Designing a small binder for a family 9 glycosyltransferase

The site on this Bacteroidota glycosyltransferase family 9 protein poses a problem of mixed chemistry. Oily side chains on its helices lie beside loops with polar backbone groups and charged residues. A binder has to cover the nonpolar surface without stranding polar atoms, which need new partners when they lose contact with water.

Target sequence: MEFNMEPYLLNYNKPIAEKWKKIFADKSKGRKVVGLNTGCGNRWLTRLWPEKNWIEFINSLDESIFPVLLGGPQEDEKNSLLAKETGAWYPGTFSLEEFISLTSNLDAVVTQVSMMMHIAVGHQTPMVLMNNIFNKNEFEMYNRGVILEPETGCDCYYGNSCDRKRSCMYDIKPETVKKAVENLF

The starting binder is a helical miniprotein of 67 residues: SSEARKRYGLEFLQFMVEYEGMEDDPEIADLLDEDNFTDEELEAFLAFLEAGTGDLKAHIAELLRRR

In silico complex, binder last:
Amino acid sequence: MEFNMEPYLLNYNKPIAEKWKKIFADKSKGRKVVGLNTGCGNRWLTRLWPEKNWIEFINSLDESIFPVLLGGPQEDEKNSLLAKETGAWYPGTFSLEEFISLTSNLDAVVTQVSMMMHIAVGHQTPMVLMNNIFNKNEFEMYNRGVILEPETGCDCYYGNSCDRKRSCMYDIKPETVKKAVENLF
Amino acid sequence: SSEARKRYGLEFLQFMVEYEGMEDDPEIADLLDEDNFTDEELEAFLAFLEAGTGDLKAHIAELLRRR
């Protein structure tokens, strides 16, 4: 039994967050601002949800959702292409401190296991977390999130390669993620 | 719990290093091993994050340099 049920609280730069609050309010036009974290850095690329699935997911979203593509410098090219293919807004890359601050304004996050997962916990932001290679029982969601895993499980070898013809992350279906996001609101 | 906070702190540190591109240095990858950090160090890192003082990138760099 957990002794302390309080969430971890991640601090941030308040002037930067306020700047982004105004930017998001202008861009979203009253829609729910949902951050889509498409990367995980350079390690363990087996964690990545395929671009095809991101495109199908984004194109399926209700008009009440304002999707924002997020990532670090490693995802800049991918997110630029996803924005072009889907019309989702991609605001660019940022320093760590600005990234942590702007993300305090998100209404929800869809992410793979990455820094964004920890940021969402620290900001108390509702989250859909896509996991394949980690033990989901070790993640603390504080009743504000859901963990989705490939329907047939994952037998990718740790961090190097997968013996399957294609990534088990394909088995996390765009519609499943869409329904999970809808259930956050 | 204390164990949950320690895991959170270490994982957050590891991912921040990855975000900044520091993990390409094999010496830094070795330093991020769970056995290289005391409970006190991880709690101090979490306290730093919660306080929001100072330059986060510089703090991470200093934490790793002392290894």
């Amino acid at each position: 039994m957990e002794f302390n049920m309080e969430p971890y609280l991640l601090n941030y730069n308040k002037p930067i967050a306020e700047k982004w609050k105004k930017i998001f309010a202008d861009k979203s036009k009253g829609r729910k601002v949902v951050g889509l974290n498409t990367g995980c850095g350079n390690r363990w690329l087996t964690r990545l949800w395929p671009e095809k699935n991101w495109i199908e997911f984004i194109n399926s979203l209700d008009e009440s959702i304002f999707p924002v593509l997020l990532g670090g410098p490693q995802e800049d090219e991918k997110n630029s292409l996803l924005a072009k293919e889907t019309g989702a807004w991609y605001p660019g890359t940022f320093s760590l401190e600005e990234f942590i601050s702007l993300t305090s304004n998100l209404d929800a996050v869809v992410t793979q296991v990455s820094m964004m997962m920890h940021i969402a916990v620290g900001h108390q932001t509702p989250m859909v977390l896509m996991n394949n290679i980690f033990n989901k029982n070790e993640f603390e969601m504080y009743n504000r999130g859901v963990i989705l895993e490939p329907e047939t499980g994952c037998d990718c070898y740790y961090g190097n390669s997968c013996d399957r013809k294609r990534s088990c992350m394909y088995d996390i279906k765009p519609e499943t993620v869409k329904k999970a996001v809808e259930n956050l609101f | 719990s204390s164990e949950a906070r320690k895991r959170y702190g270490l994982e957050f540190l590891q991912f921040m290093v990855e975000y900044e591109g520091m993990e390409d240095d094999p010496e830094i990858a070795d330093l991020l091993d769970e056995d290289n950090f005391t409970d006190e160090e991880l709690e101090a890192f979490l306290a730093f994050l919660e306080a929001g003082t100072g330059d986060l990138k510089a703090h991470i760099a200093e934490l790793l340099r002392r290894r």

All structures and binding outcomes here come from computation, not measurement. Each step mutates the running best, initially the starting binder, and is compared with it. Mutations always refer to the binder.

1. Binder R7, in helix 1, only grazes target E138. Is predicted binding lower or higher after R7Y? Higher, and R7Y is carried forward. The tyrosine rests against target F134, and binder Y8 gains a hydrogen bond to the backbone of target E140, though binder A51 loses its backbone bond to target N11. Pairing aromatic rings probably offers more than the arginine's glancing contact.

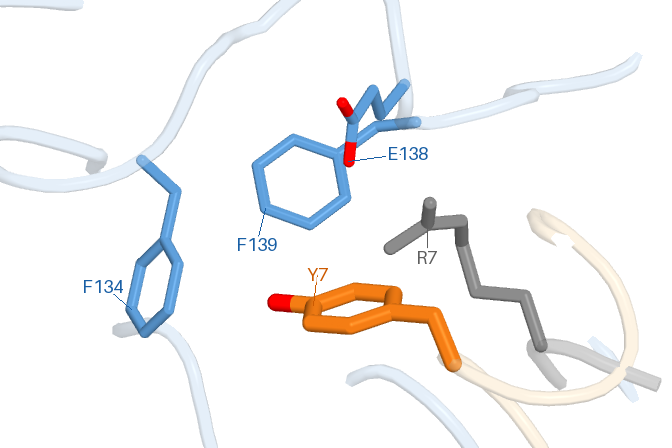
R7Y near target F134, E138 and F139, with the old side chain gray, the new one orange and target residues blue. The close-ups each come from a single predicted structure, whose polar contacts are dashed; the text counts only contacts that most of the models share.

2. In helix 1, binder Y7 lies against target F134 and binder E20 against target L96. How should Y7M/E20W rank against the running best in predicted binding? Far below, so the pair is dropped. No reliable bound arrangement emerges. Losing the aromatic pairing or disturbing the fit beside L96 could each be responsible.

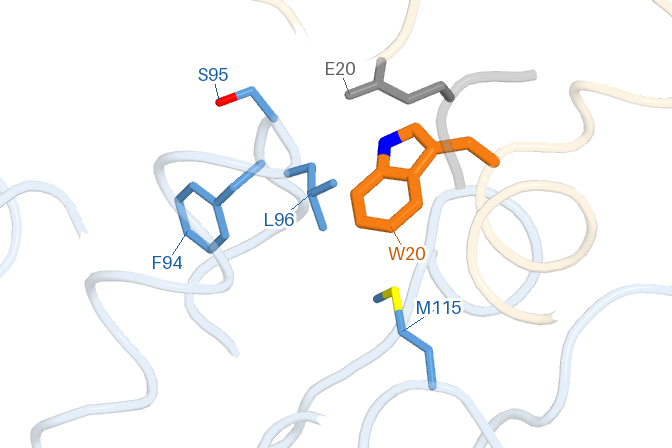
E20W with target F94, S95, L96 and M115.

3. Binder F15, in helix 1, covers target S114, M115 and H118. Binder L49, in helix 3, touches target Y8 and L10 and bonds backbone to backbone with N11. Is the interaction likely to be reinforced by F15K/L49I? No, it is predicted to be severely undermined, with no dependable docking, and both are discarded. Lysine may bring an unpaired charge into the interface, while isoleucine, branched close to the backbone, may fit poorly.

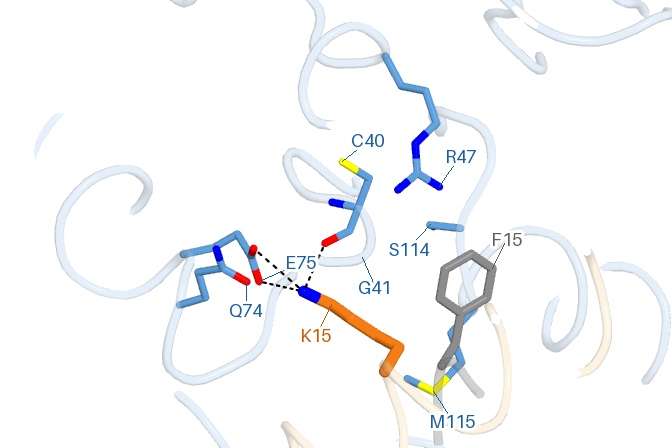
F15K among target residues including R47, S114 and M115.

4. In helix 3, binder L42 has no lasting target contact, and binder E50 brushes target Y8, L9 and N11. L42F/E50W: good idea or bad idea for binding? Good idea: predicted affinity rises, and both are kept. W50 lies on target L9 and hydrogen-bonds through its backbone to N11, while F42 makes no lasting contact. Binder F15 also reaches target V113, and binder Y8 loses its bond to E140. Tryptophan's broad ring plausibly suits leucine better than a carboxylate does, but neither mutation is tested alone.

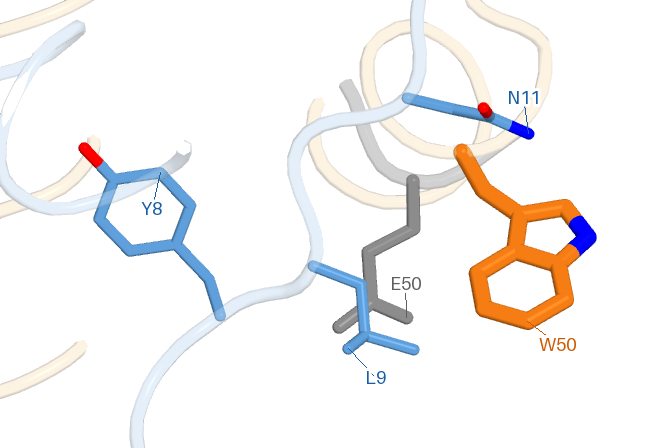
E50W beside target Y8, L9 and N11.

5. Binder E11, in helix 1, leans on target H118 and hydrogen-bonds to it. Does E11S lower or raise predicted binding? It lowers it sharply and is rejected. The variant has no trustworthy placement on the target. Serine is short and a weaker helix former, but that is only a possible explanation; the result does not show that the hydrogen bond is required.

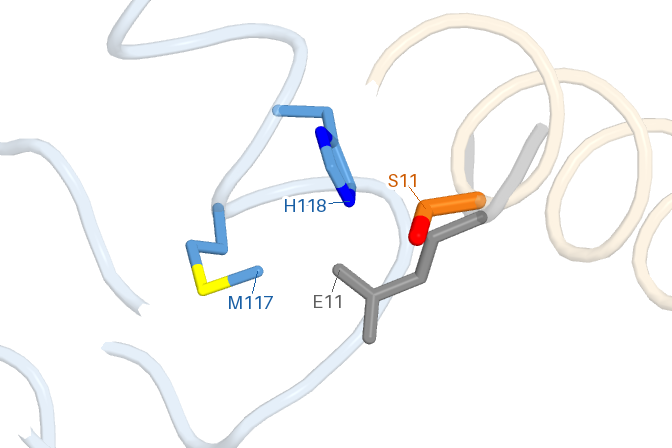
E11S near target M117 and H118, with the variant laid onto the earlier design's pose.

6. In helix 1, binder R5 touches target M5 and E6 and bonds to the E6 backbone. Binder Y19 nestles among target G72, L96, F99 and M115 and bonds to the F94 backbone. Where should R5P/Y19A rank against the running best? Far below in predicted binding, with no convincing complex, so neither stays. Proline can disrupt a helix, and alanine can neither fill the tyrosine's space nor replace its hydroxyl. Either could suffice.

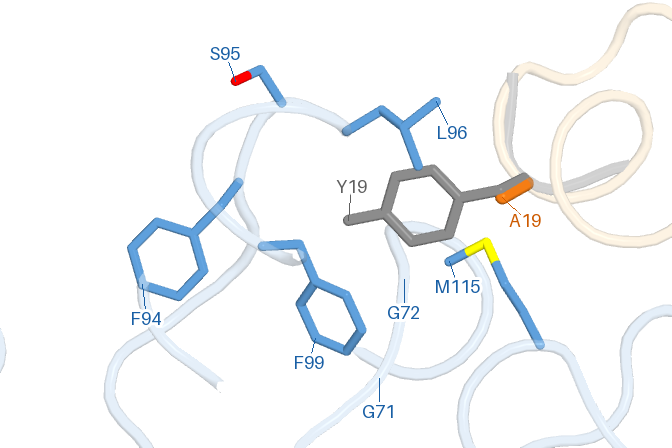
Y19A with target G72, F94, L96, F99 and M115, the variant laid onto the earlier design's pose.

7. Binder L49 now rests on target Y8 and keeps its backbone bond with target N11. Is L49Q likely to reinforce the interaction? No, the prediction is weaker binding, and leucine stays. Q49 only skims target Y8, L10 and N11, and binder W50 leaves target L9, although binder T53 picks up target I100. Leucine's shape and oiliness probably help seat this part of the binder against the loop.

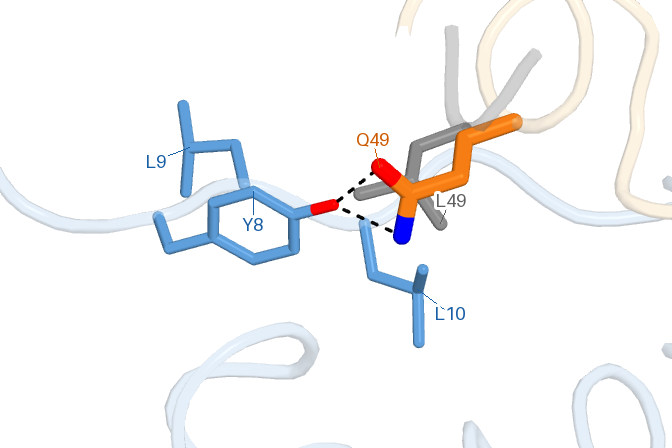
L49Q beside target Y8, L9 and L10.

8. Binder F12, in helix 1, sits among target Y8, L10, M115, H118 and I119, while binder L49 contacts target Y8 and N11. Is F12Y/L49I a good or bad idea for binding? Bad: predicted binding drops steeply, and the pair is set aside. Y12 loses target Y8 and I119, I49 keeps Y8 but loses the N11 backbone bond, and binder W50 slips off L9. A hydroxyl may be unwelcome in this largely nonpolar hollow, but L49I, present in step 3 too, may share the blame.

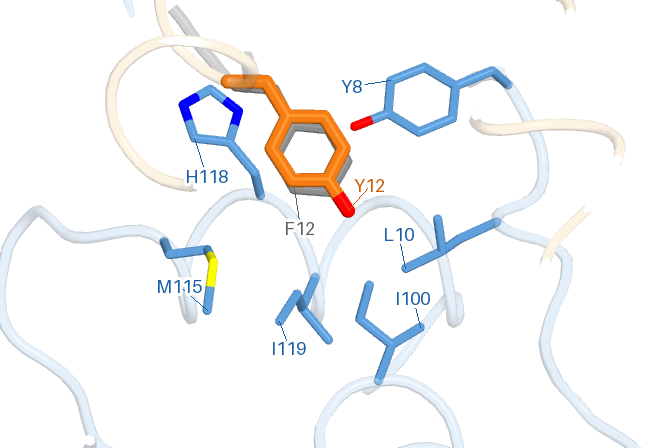
F12Y among target Y8, L10, I100, M115, H118 and I119.

9. Binder S1, at the chain's tip, grazes target M5, and binder R5 holds target M5 and E6. Is predicted binding lower or higher after S1T/R5K? Lower, so neither is adopted. T1 makes no lasting contact, and K5 keeps M5 but loses E6, including the backbone bond; binder T53 gains target I100. Lysine preserves the charge, so arginine's reach and flat hydrogen-bonding head may matter, though S1T clouds that inference.

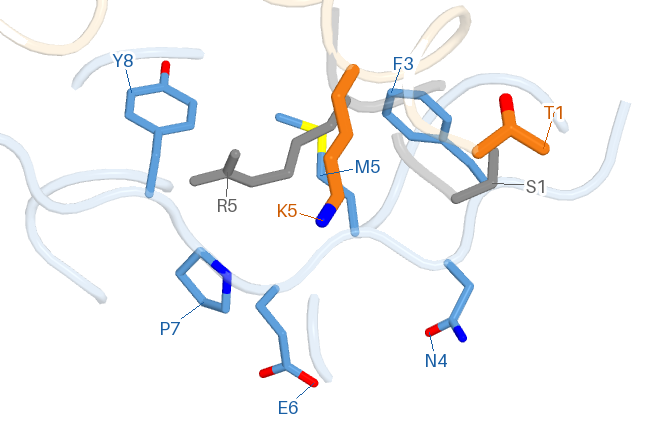
R5K and S1T with target residues F3 through Y8.

10. Binder S1 brushes target M5, and binder E11 touches and bonds to target H118. How should S1Y/E11N rank in predicted binding? About level with the running best, which is retained. Y1 finds no stable partner, while the new asparagine reproduces both the packing and the hydrogen bond with H118. A neutral amide apparently can stand in for the carboxylate.

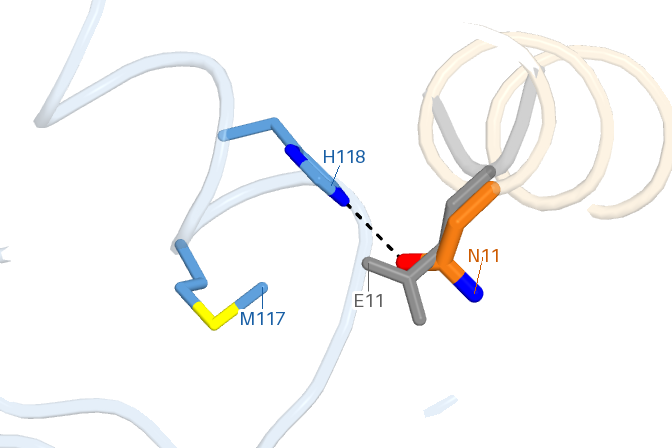
E11N beside target M117 and H118.

11. Binder E11 still has its hydrogen bond to target H118. Is E11K likely to reinforce the interaction? No, predicted binding is left essentially as is, and glutamate stays. K11 hardly reaches H118; binder R5 gains target Y8, and binder E20 loses target L96. Neither the negative charge nor the hydrogen bond seems essential, so the contacts leave serine's result in step 5 unexplained.

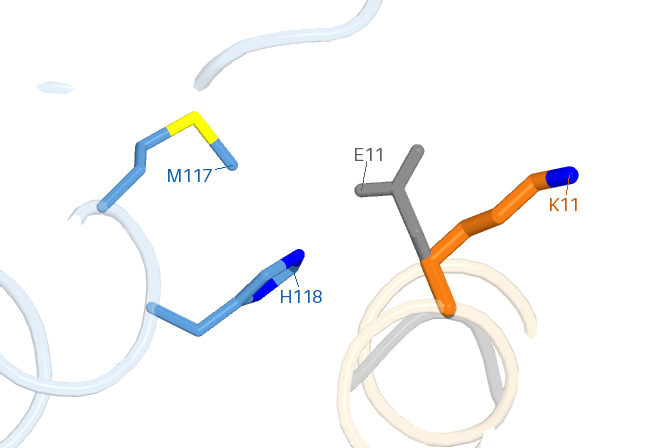
E11K near target M117 and H118.

12. Binder E20, toward the end of helix 1, lies against target L96. E20Y: good idea or bad idea for binding? Bad: predicted binding falls drastically, no credible complex forms, and the mutation is dropped. A ring beside leucine sounds attractive, but this spot may have exacting requirements. The result suggests that E20W could have been enough to explain step 2.

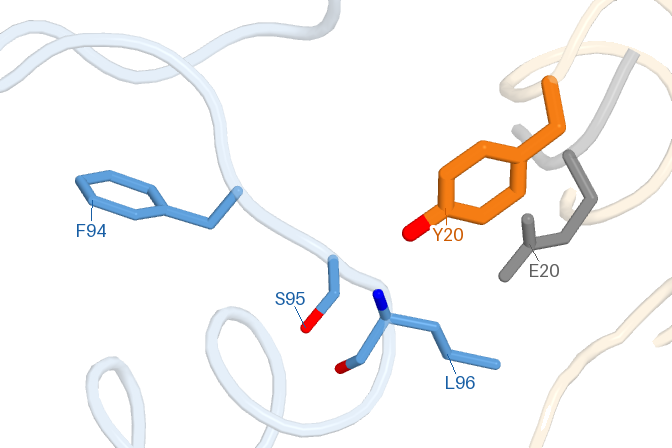
E20Y with target F94, S95 and L96.

13. In helix 3, binder L46 and L49 both touch target Y8, and L49 bonds to the target N11 backbone. Does L46Y/L49Q lower or raise predicted binding? It lowers it greatly and is rejected. Y46 makes no lasting contact. Q49 hydrogen-bonds to target Y8 and touches L10 but loses the N11 bond. Binder W50 adds target Y8 and L10, while binder M16 loses target M115. The drop exceeds that for L49Q alone, suggesting that L46Y adds a cost despite the new contacts.

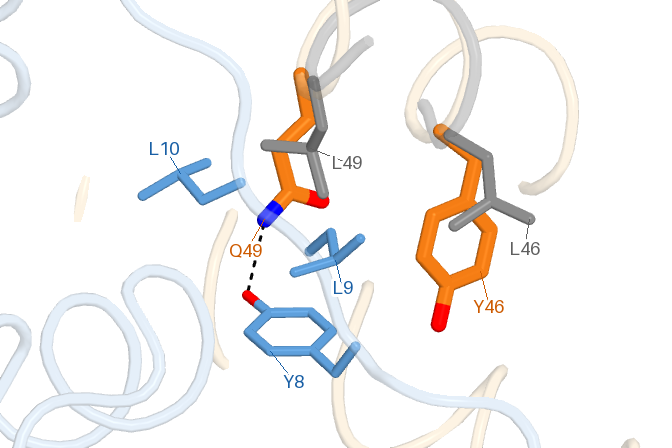
L49Q and L46Y with target Y8, L9 and L10.

14. In helix 1, binder E11 bonds to target H118, and binder M16 spans target L96 and M115. Where should E11V/M16Q rank against the running best? Far below in predicted binding, so both are discarded. The binder adopts a different pose, in which neither new residue holds the target. Glutamine's polar tip probably suits that oily patch poorly, though valine, a modest helix former, may contribute.

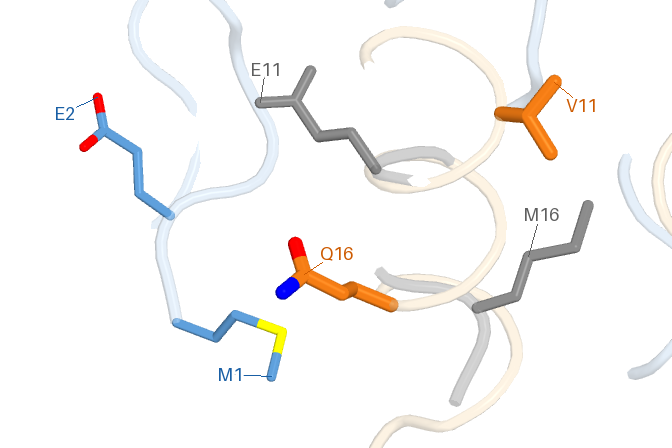
M16Q and E11V with target M1 and E2, the old binder laid onto the new pose.

15. Binder E20 rests on target L96. Is the interaction likely to be reinforced by E20D? No, it is predicted to be badly undermined, with no reliable docking, and glutamate remains. Aspartate keeps the charge but is a carbon shorter and less at home in helices, so charge alone is apparently insufficient.

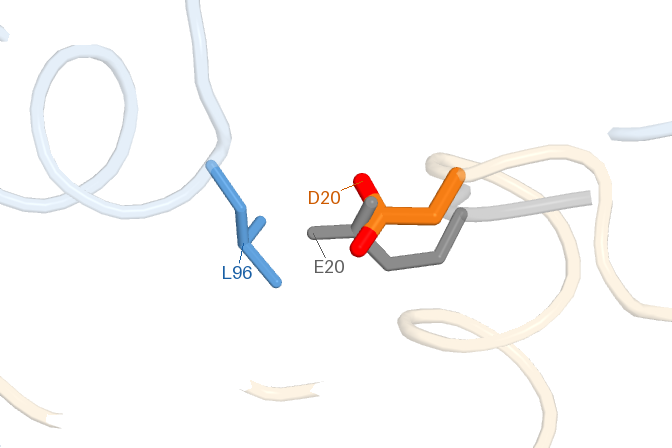
E20D beside target L96.

16. Binder E20 again starts against target L96. Is E20R a good or bad idea for binding? Bad: predicted binding plunges, the complex is left uncertain, and the mutation is dropped. Arginine is long and helix-friendly, but bulkier and oppositely charged. Glutamate's combination of size and charge may matter, though its modest L96 contact does not explain such sensitivity.

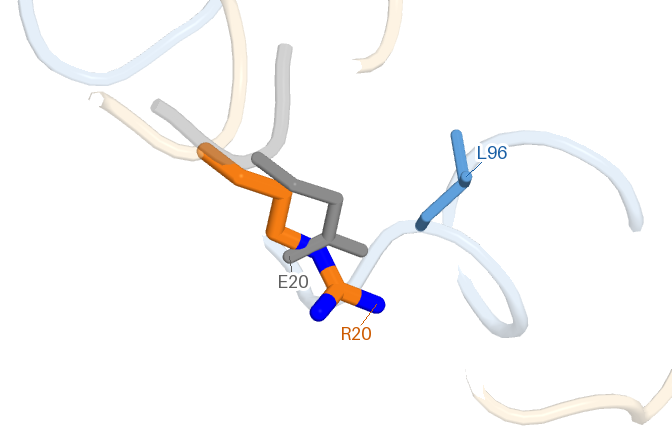
E20R beside target L96.

17. Binder F15 covers target V113, S114, M115 and H118, while binder A58, in helix 4, has no lasting target contact. Is predicted binding lower or higher after F15S/A58G? Higher, and both are kept. S15 touches only M115, and G58 stays off the interface. Binder E11 loses target H118, and binder F12 loses target M115. These losses do not explain the gain. A smaller residue might let helix 1 settle differently, but neither mutation is isolated.

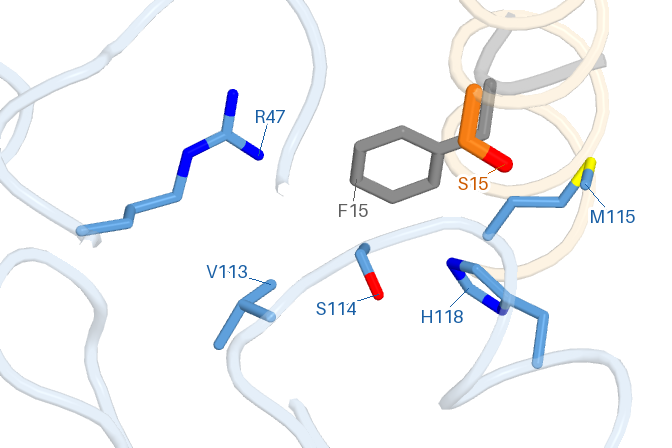
F15S with target R47, V113, S114, M115 and H118.

The overall best carries R7Y/F15S/L42F/E50W/A58G. It is predicted to bind far better than the start, with a confidently modelled interface.

Final sequence: SSEARKYYGLEFLQSMVEYEGMEDDPEIADLLDEDNFTDEEFEAFLAFLWAGTGDLKGHIAELLRRR

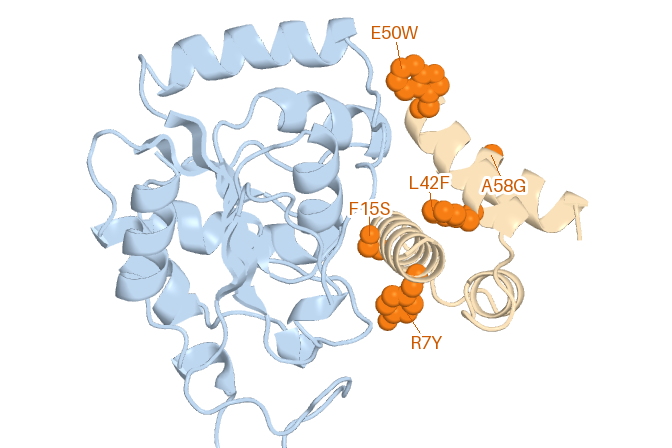
The final complex, with the target pale blue, the binder pale orange and side chains that differ from the start as orange spheres.

The predictions favor a first helix that covers the target's nonpolar surface and bonds to nearby backbone. Binder F12 supplies a ring for target Y8, H118 and I119, and M16 a flexible, oily chain for L96 and M115. Binder Y19 fills the space by target L96 and F99 while bonding to F94. Binder R5 and Y8 bond to the backbones of target E6 and E140, respectively. Tyrosine is favored over arginine at 7, although its F134 contact is not evident in the final model.

Along the target loop from Y8 to N11, the predictions favor hydrophobic side chains from helix 3: binder F42 and L46 end up against target Y8, L49 against Y8 and L10, and W50 against L9, with the last two also making backbone bonds.

They argue against replacing binder E20 or L49, and against serine at 11, although lysine and asparagine are tolerated there. Position 15 needs no large ring, at least alongside A58G. Added polarity at 12 or 16, lysine at 15 and replacements at 5, 19 or 46 also look risky, on evidence from paired mutations only.